# Refining a minibinder against a bacterial plasmid stabilization protein

The target was a bacterial plasmid stabilization protein, or possibly one domain of it. Its binding site spanned strands and adjoining loops, mixing hydrophobic and positively charged side chains.

Target sequence: MPVYTVLWEKGTKHDLKTLGRKAAEHIREAVETKLAHDPRQGKQLQGDFKPPLWSYRTGVYRVIYTITDSELVIWVVRVGHRKEVYRKL

Starting minibinder, 91 residues: HNLSPEARRVHRLVRREERAFRRLVNSKLSLRQALRVARAGIRHYQRAAAIIERYGIHDEKIEEFGRDIYYDLVYILADLEEEEEEAEAAQ

Here is the predicted structure of the unmutated complex.
């Protein structure tokens, strides 16, 4: 199974900075060592996303990404803490 | 000064997207309602983005605003879908 190249959308630099250095290192390591080797271990979000969007959970963090098989690329579009707002809804 | 019809549609759709987001944050919604609202907000942005691309609209402020909300809605959707799966597994 090929290893995917991880690319980070410009907005994710801000997300990682907001989370802090330890969180950023954890997320980068999880994405590069796990997700890049098996991109479909995440959960595909339901809906008519084009391209499809995926969610990967690592610890208390969530990574939102797309998969481009033809170029062997994962695009990370958001990272952050798992939000608990829905439990209040 | 007046926006083109296409640009006005983009603004209207982004405002609808924003209202969906505010409803998710400010209201007590059931899981089913929250899923519906999040998905509707996402569709509003997707339609706006398609119009922007088709007509070559260059309005960096509305585009950035709509995109930021879009990714917030996607993040919320991921959490809601996880909650839905957990609720189903508990049955």
């Amino acid at each position: 199974m090929p290893v995917y190249t991880v690319l980070w959308e410009k907005g994710t630099k801000h997300d990682l900075k907001t989370l802090g250095r330890k969180a950023a290192e954890h997320i980068r390591e999880a994405v590069e060592t796990k997700l890049a080797h098996d991109p479909r271990q995440g959960k595909q979000l339901q809906g008519d996303f084009k391209p499809p969007l995926w969610s990967y959970r690592t610890g208390v963090y969530r990574v939102i990404y797309t998969i481009t098989d033809s170029e062997l690329v994962i695009w990370v579009v958001r990272v952050g803490h798992r939000k608990e707002v829905y439990r209040k809804l | 000064h007046n926006l083109s019809p296409e640009a006005r549609r983009v603004h209207r759709l982004v405002r609808r997207e924003e209202r969906a987001f505010r409803r998710l944050v400010n209201s007590k919604l059931s899981l089913r309602q929250a899923l519906r609202v999040a998905r509707a907000g996402i569709r509003h942005y997707q339609r706006a983005a398609a119009i922007i691309e088709r007509y070559g609209i260059h309005d960096e402020k509305i585009e950035e605003f709509g995109r930021d909300i879009y990714y917030d809605l996607v993040y919320i959707l991921a959490d809601l879908e996880e909650e839905e799966e957990e609720a189903e597994a508990a049955q």

All structures and binding outcomes here are predictions, with no experimental measurements behind them. Each round edited the best design so far, called the parent sequence.

## Round 1: L80D and E81I

In binder helix 3, L80 had no steady target contact, while E81 rested against target L45 and Q46 and hydrogen-bonded to the Q46 backbone. L80D with E81I was a large predicted loss for binding.

The variant could not be placed reliably on the target. Losing the hydrogen bond may have contributed, as may aspartate's poor fit in helices.

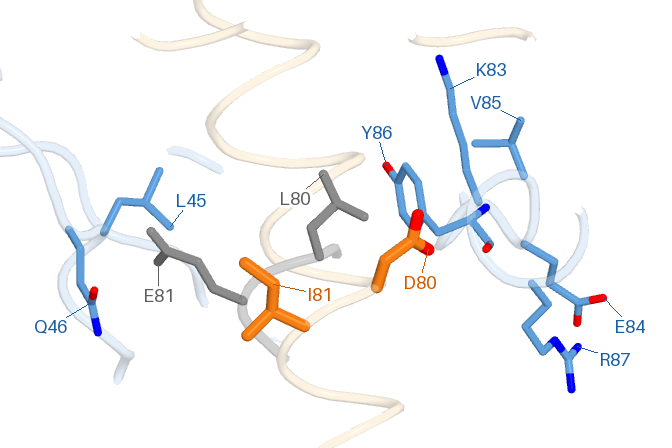
E81I and L80D, overlaid on the parent pose near target L45, Q46 and Y86, with old side chains gray, new ones orange and target residues blue. In every panel, a dashed line is a polar contact in that particular model; the text counts only contacts that most of the models share.

## Round 2: R39N and D72Q

Binder R39, in helix 2, hydrogen-bonded to target Q46, and D72, in helix 3, formed a salt bridge with target R78. Binding-wise, the R39N/D72Q variant was predicted to be essentially unchanged, so the parent sequence stayed.

The pose shifted, N39 made no steady contact and Q72 only grazed target V85. Neither original interaction seemed indispensable.

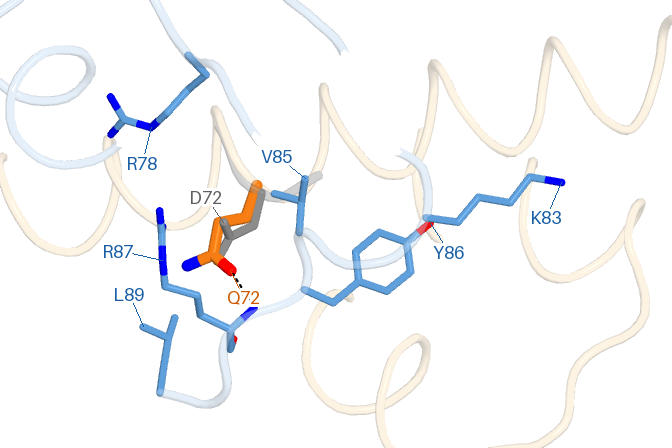
D72Q near target R78, K83 and V85.

## Round 3: A78M and E82D

In binder helix 3, A78 sat against target L45 and R62, while E82 formed salt bridges with target R57, R62 and R82. Compared with the A78M/E82D variant, the parent sequence was predicted to be by far the better binder.

Both new residues kept those partners, but contacts elsewhere with target Q46, F49 and H81 were lost. Accommodating a bulkier methionine and a shorter acid may have strained the fit.

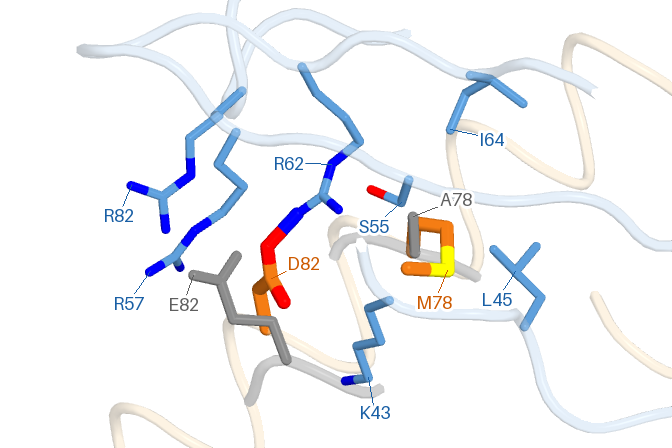
A78M and E82D among target L45, R57, R62 and R82.

## Round 4: D72E

D72E lengthened the binder acid that paired with target R78. It was a predicted gain for binding and entered the parent sequence.

E72 paired with target K83 instead, and binder V74 gained contact with target I64. The benefit may have come from this adjusted packing rather than the exchanged salt bridge.

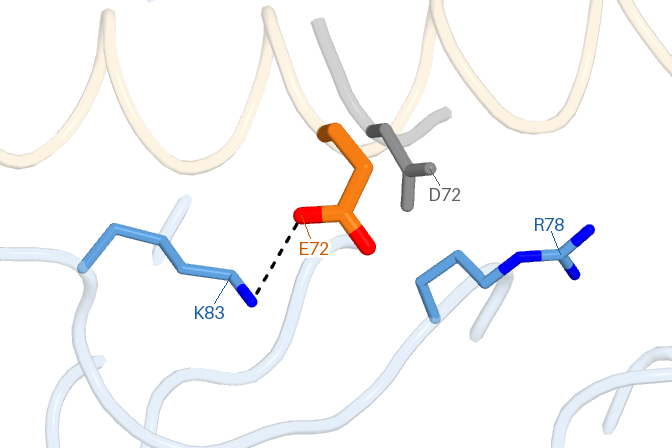
D72E with target R78 and K83.

## Round 5: E82Q

E82Q removed the charge from the binder glutamate that bridged target R57, R62 and R82. Predicted binding was impaired, and the edit was dropped.

Q82 still lay against R57 and hydrogen-bonded to R62, but the salt bridges were gone. This arginine cluster apparently preferred an acid to a similarly sized amide.

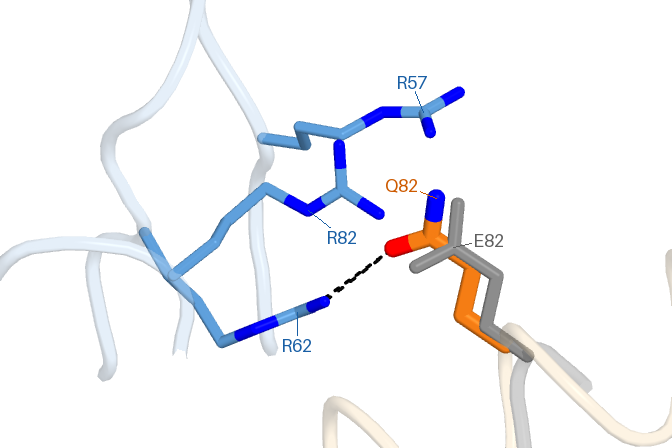
E82Q facing target R57, R62 and R82.

## Round 6: Y71W and D79E

In binder helix 3, Y71 touched target V77 and R78. Binder D79 formed a salt bridge with target R62 and touched K83, hydrogen-bonding to its backbone. With Y71W and D79E, the variant was predicted to outperform the parent sequence, and replaced it.

W71 additionally reached target L53, while E79 kept R62 and traded K83 for a salt bridge with target R82. A broader ring and a longer acid plausibly outweighed lost contacts with target V79 and Y86, though neither edit was tested alone.

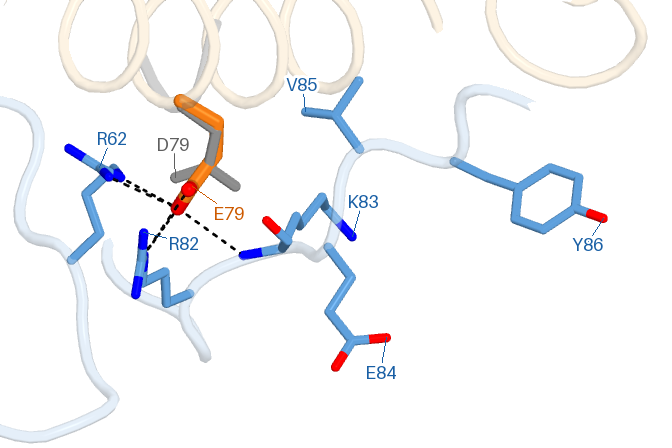
D79E near target R62, R82 and K83.

## Round 7: V74D and L80Y

Binder V74, in helix 3, nestled among target F49, L53 and I64, whereas L80 had no steady partner. V74D with L80Y was a large loss for computed binding.

No reliable bound arrangement emerged. Burying a charge in a hydrophobic patch was the likelier cause, but L80Y could have contributed.

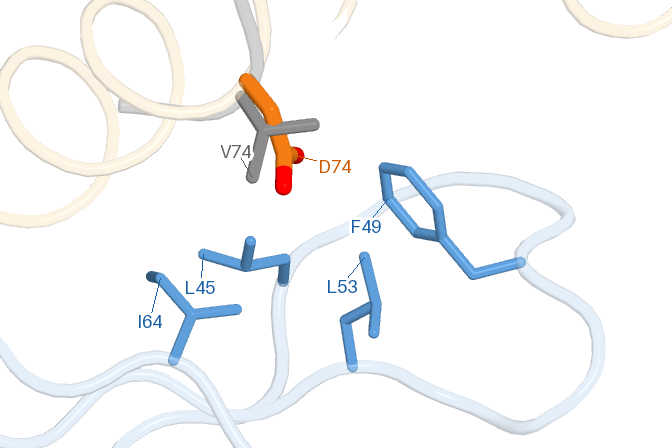
V74D, overlaid on the parent pose beside target L45, F49, L53 and I64.

## Round 8: A78T

A78T put a branched, polar side chain where the binder's alanine touched target R62. The variant's modelled binding was impaired.

T78 contacted target L45, S55, R62 and I64 and hydrogen-bonded to R62, while binder Y75 gained a hydrogen bond to the target H81 backbone. Extra contacts need not help: crowding, or threonine's weaker helix preference, may have cost more.

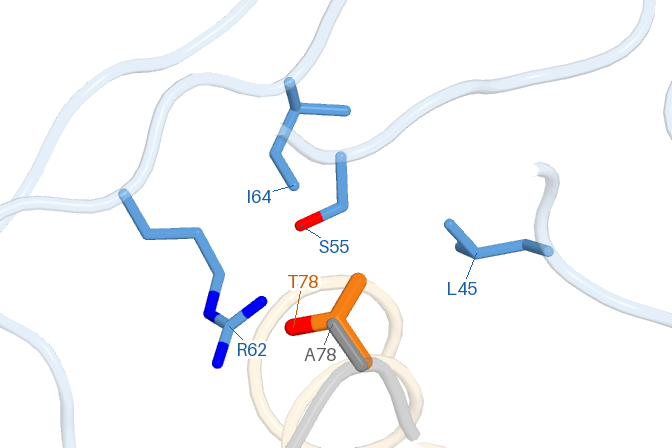
A78T among target L45, S55, R62 and I64.

## Round 9: E72Q and A78D

Binder E72 paired with target K83, and A78 lay against target R62. After E72Q and A78D, the parent sequence remained much the better predicted binder.

The variant had no dependable pose. Despite the nearby arginine, aspartate at 78 may have been too costly to strip of water beside target L45 and I64, although this round could not separate the edits.

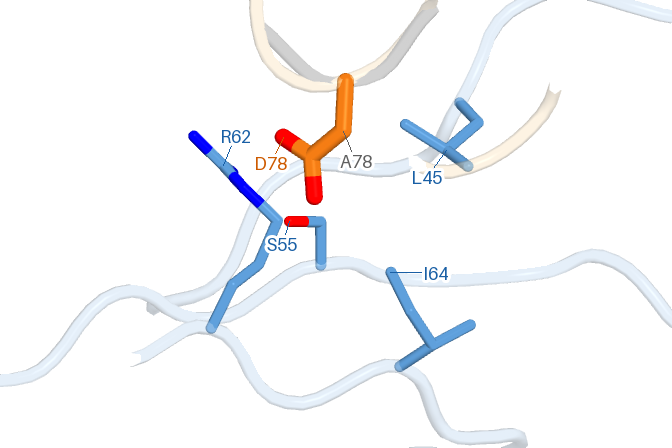
A78D, overlaid on the parent pose near target L45, R62 and I64.

## Round 10: E81R

E81R reversed the charge of the binder residue that touched target L45 and Q46 and bonded to the latter's backbone. It was a predicted loss for binding.

R81 kept only its packing against target Q46. Arginine's side chain cannot accept a backbone hydrogen bond as glutamate's can, and its charge probably suited this basic site poorly.

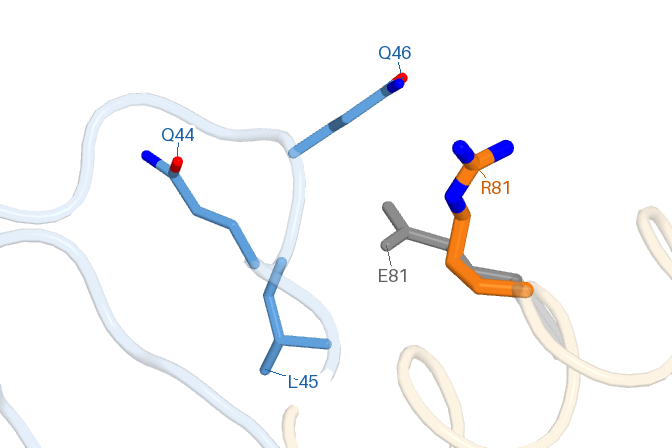
E81R beside target Q44, L45 and Q46.

## Round 11: E72Q

E72Q, now alone, neutralized the binder's partner for target K83. Predicted binding was about the same, and the parent sequence kept E72.

Q72 made no steady contact, so the salt bridge appeared dispensable. This pointed to A78D as the main problem in round 9.

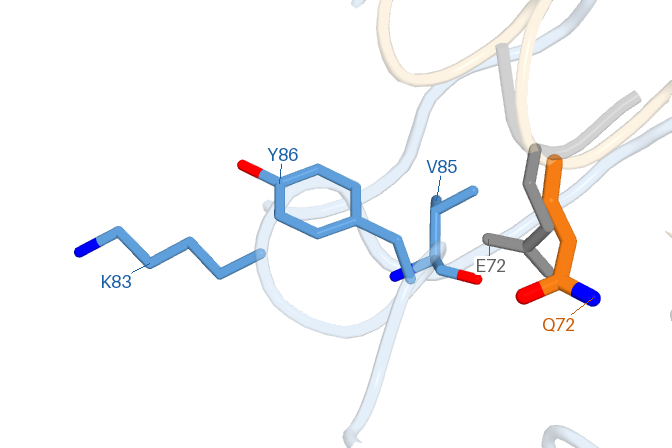
E72Q near target K83, V85 and Y86.

## Round 12: R39V and Q46Y

In binder helix 2, R39 only brushed target Q46, and the binder's own Q46 lightly touched target D48 and F49. With R39V and Q46Y, the variant was predicted to bind far less well than the parent sequence.

Neither new residue held a target contact, although binder Y75 regained target V79. Losing such faint contacts does not readily explain so large a drop.

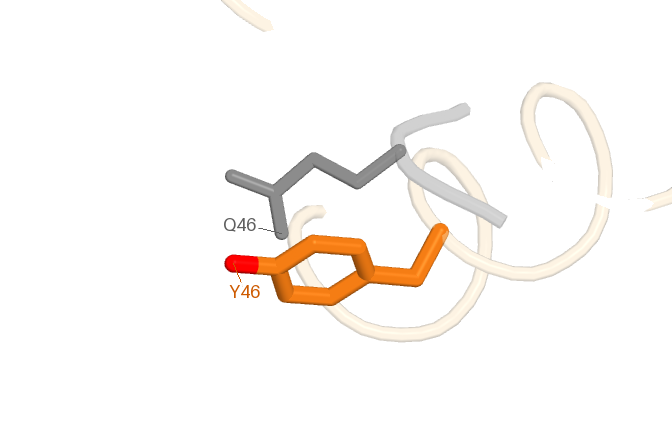
Binder Q46Y, with the old binder overlaid on the new pose and no target residue close enough to draw.

## Round 13: K28H

Binder K28, in a loop, leaned on target L89. K28H was predicted to be roughly binding-neutral and was not kept.

H28 touched target K88 instead, suggesting some tolerance at this position.

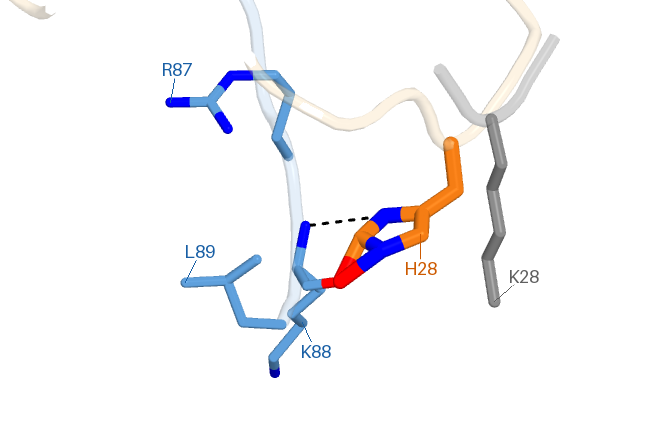
K28H near target R87, K88 and L89.

## Round 14: L80Y and E81D

Binder L80 lacked a steady partner, while E81 engaged target L45 and Q46. Binding-wise, the L80Y/E81D variant was predicted to be severely impaired.

Y80 only skimmed target Y86. D81 hydrogen-bonded to the target Q46 backbone and, through its own backbone, to target K43, but lost glutamate's packing. The shorter acid may have been responsible, though every variant that replaced L80 also fared badly.

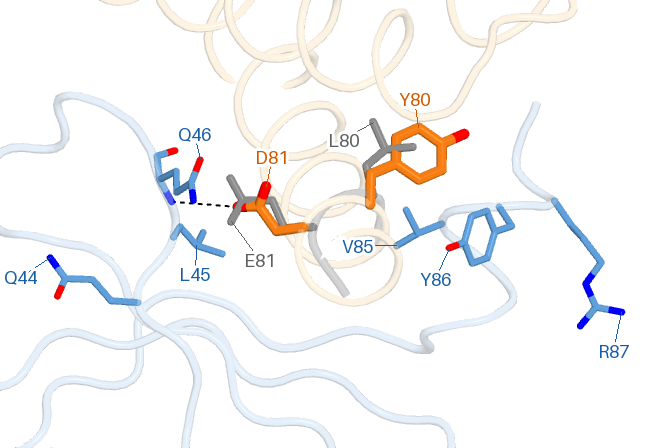
E81D and L80Y near target L45, Q46 and Y86.

## Round 15: W71P and A78W

Binder W71 covered target L53, V77 and R78, and A78 touched target R62. Against the W71P/A78W variant, the parent sequence was expected to be the better binder.

P71 scarcely reached target V77 and R78, while W78 met target R62 and I64. The pose shifted, bringing binder R39 against target Q46 and G47 but breaking binder E79's salt bridges. Proline may have distorted the helix, and tryptophan may have displaced it.

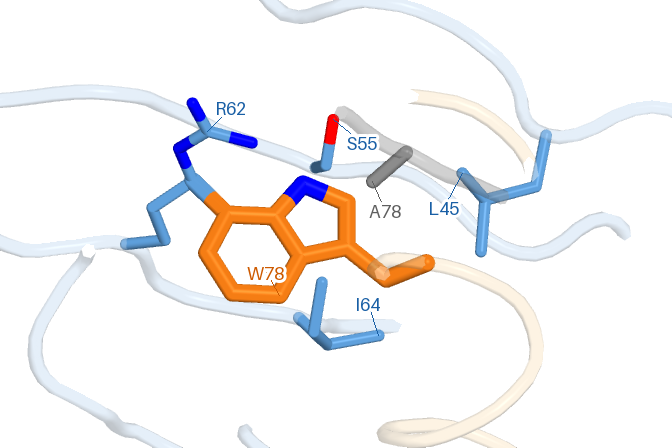
A78W among target L45, S55, R62 and I64.

## Round 16: A34R and Y75F

Binder A34, in helix 2, had no steady contact. Y75, in helix 3, touched target R62, I64, R78, G80 and K83 and hydrogen-bonded to the V79 and G80 backbone. A34R with Y75F was a predicted gain for binding, and both were kept.

R34 only grazed target Y86. F75 lay against target R62, I64, R78, V79 and G80 without hydrogen bonds. The ring seemingly mattered more than the hydroxyl, but neither edit could be credited alone.

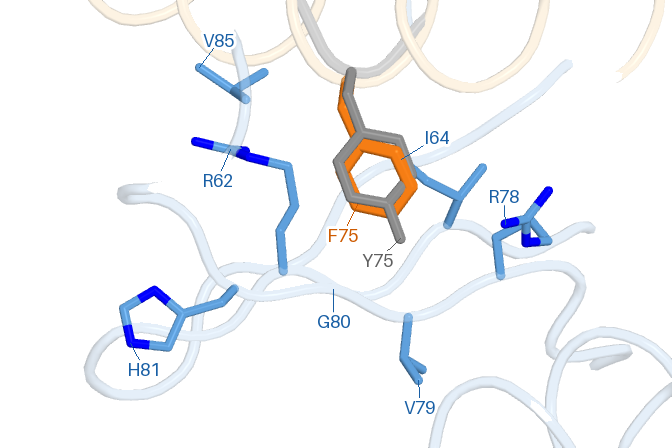
Y75F against target R62, I64, R78, V79 and G80.

## The final design

The best design carried A34R, Y71W, D72E, Y75F and D79E. It was predicted to bind far better than the start, with a confidently modelled interface.

Final sequence: HNLSPEARRVHRLVRREERAFRRLVNSKLSLRQRLRVARAGIRHYQRAAAIIERYGIHDEKIEEFGRDIYWELVFILAELEEEEEEAEAAQ

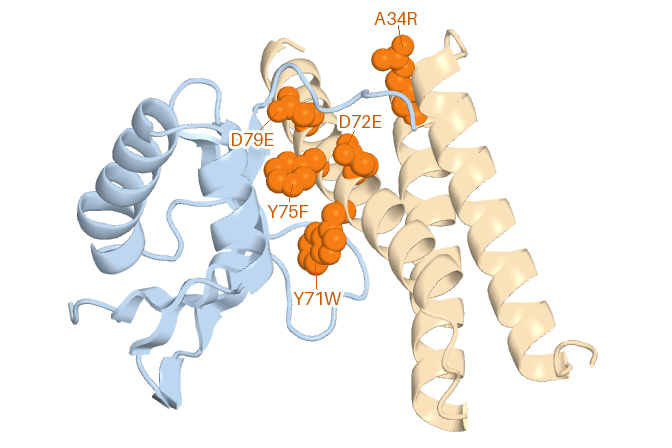
The final complex, with the target pale blue, the binder pale orange and side chains that differ from the start as orange spheres.

## What this target wants from a binder

The predictions favored a helix combining hydrophobic packing with well-placed acids. Binder W71, V74 and F75 covered the target's L53, I64 and V77 to G80 surface, while binder I42, Y70 and L77 gathered around target F49. Glutamates at binder 79 and 82 met the target's arginine cluster, E81 held the target Q46 backbone, and E85 paired with target K43. Position 78 did best as alanine, whereas 72 accepted glutamate or glutamine.

The predictions argued against enlarging binder 78, neutralizing 82 or making 81 positive. With less certainty, because the edits came in pairs, they also disfavored a charge at 74, proline at 71, shorter acids at 81 or 82, replacing L80, and making binder 39 and 46 hydrophobic together.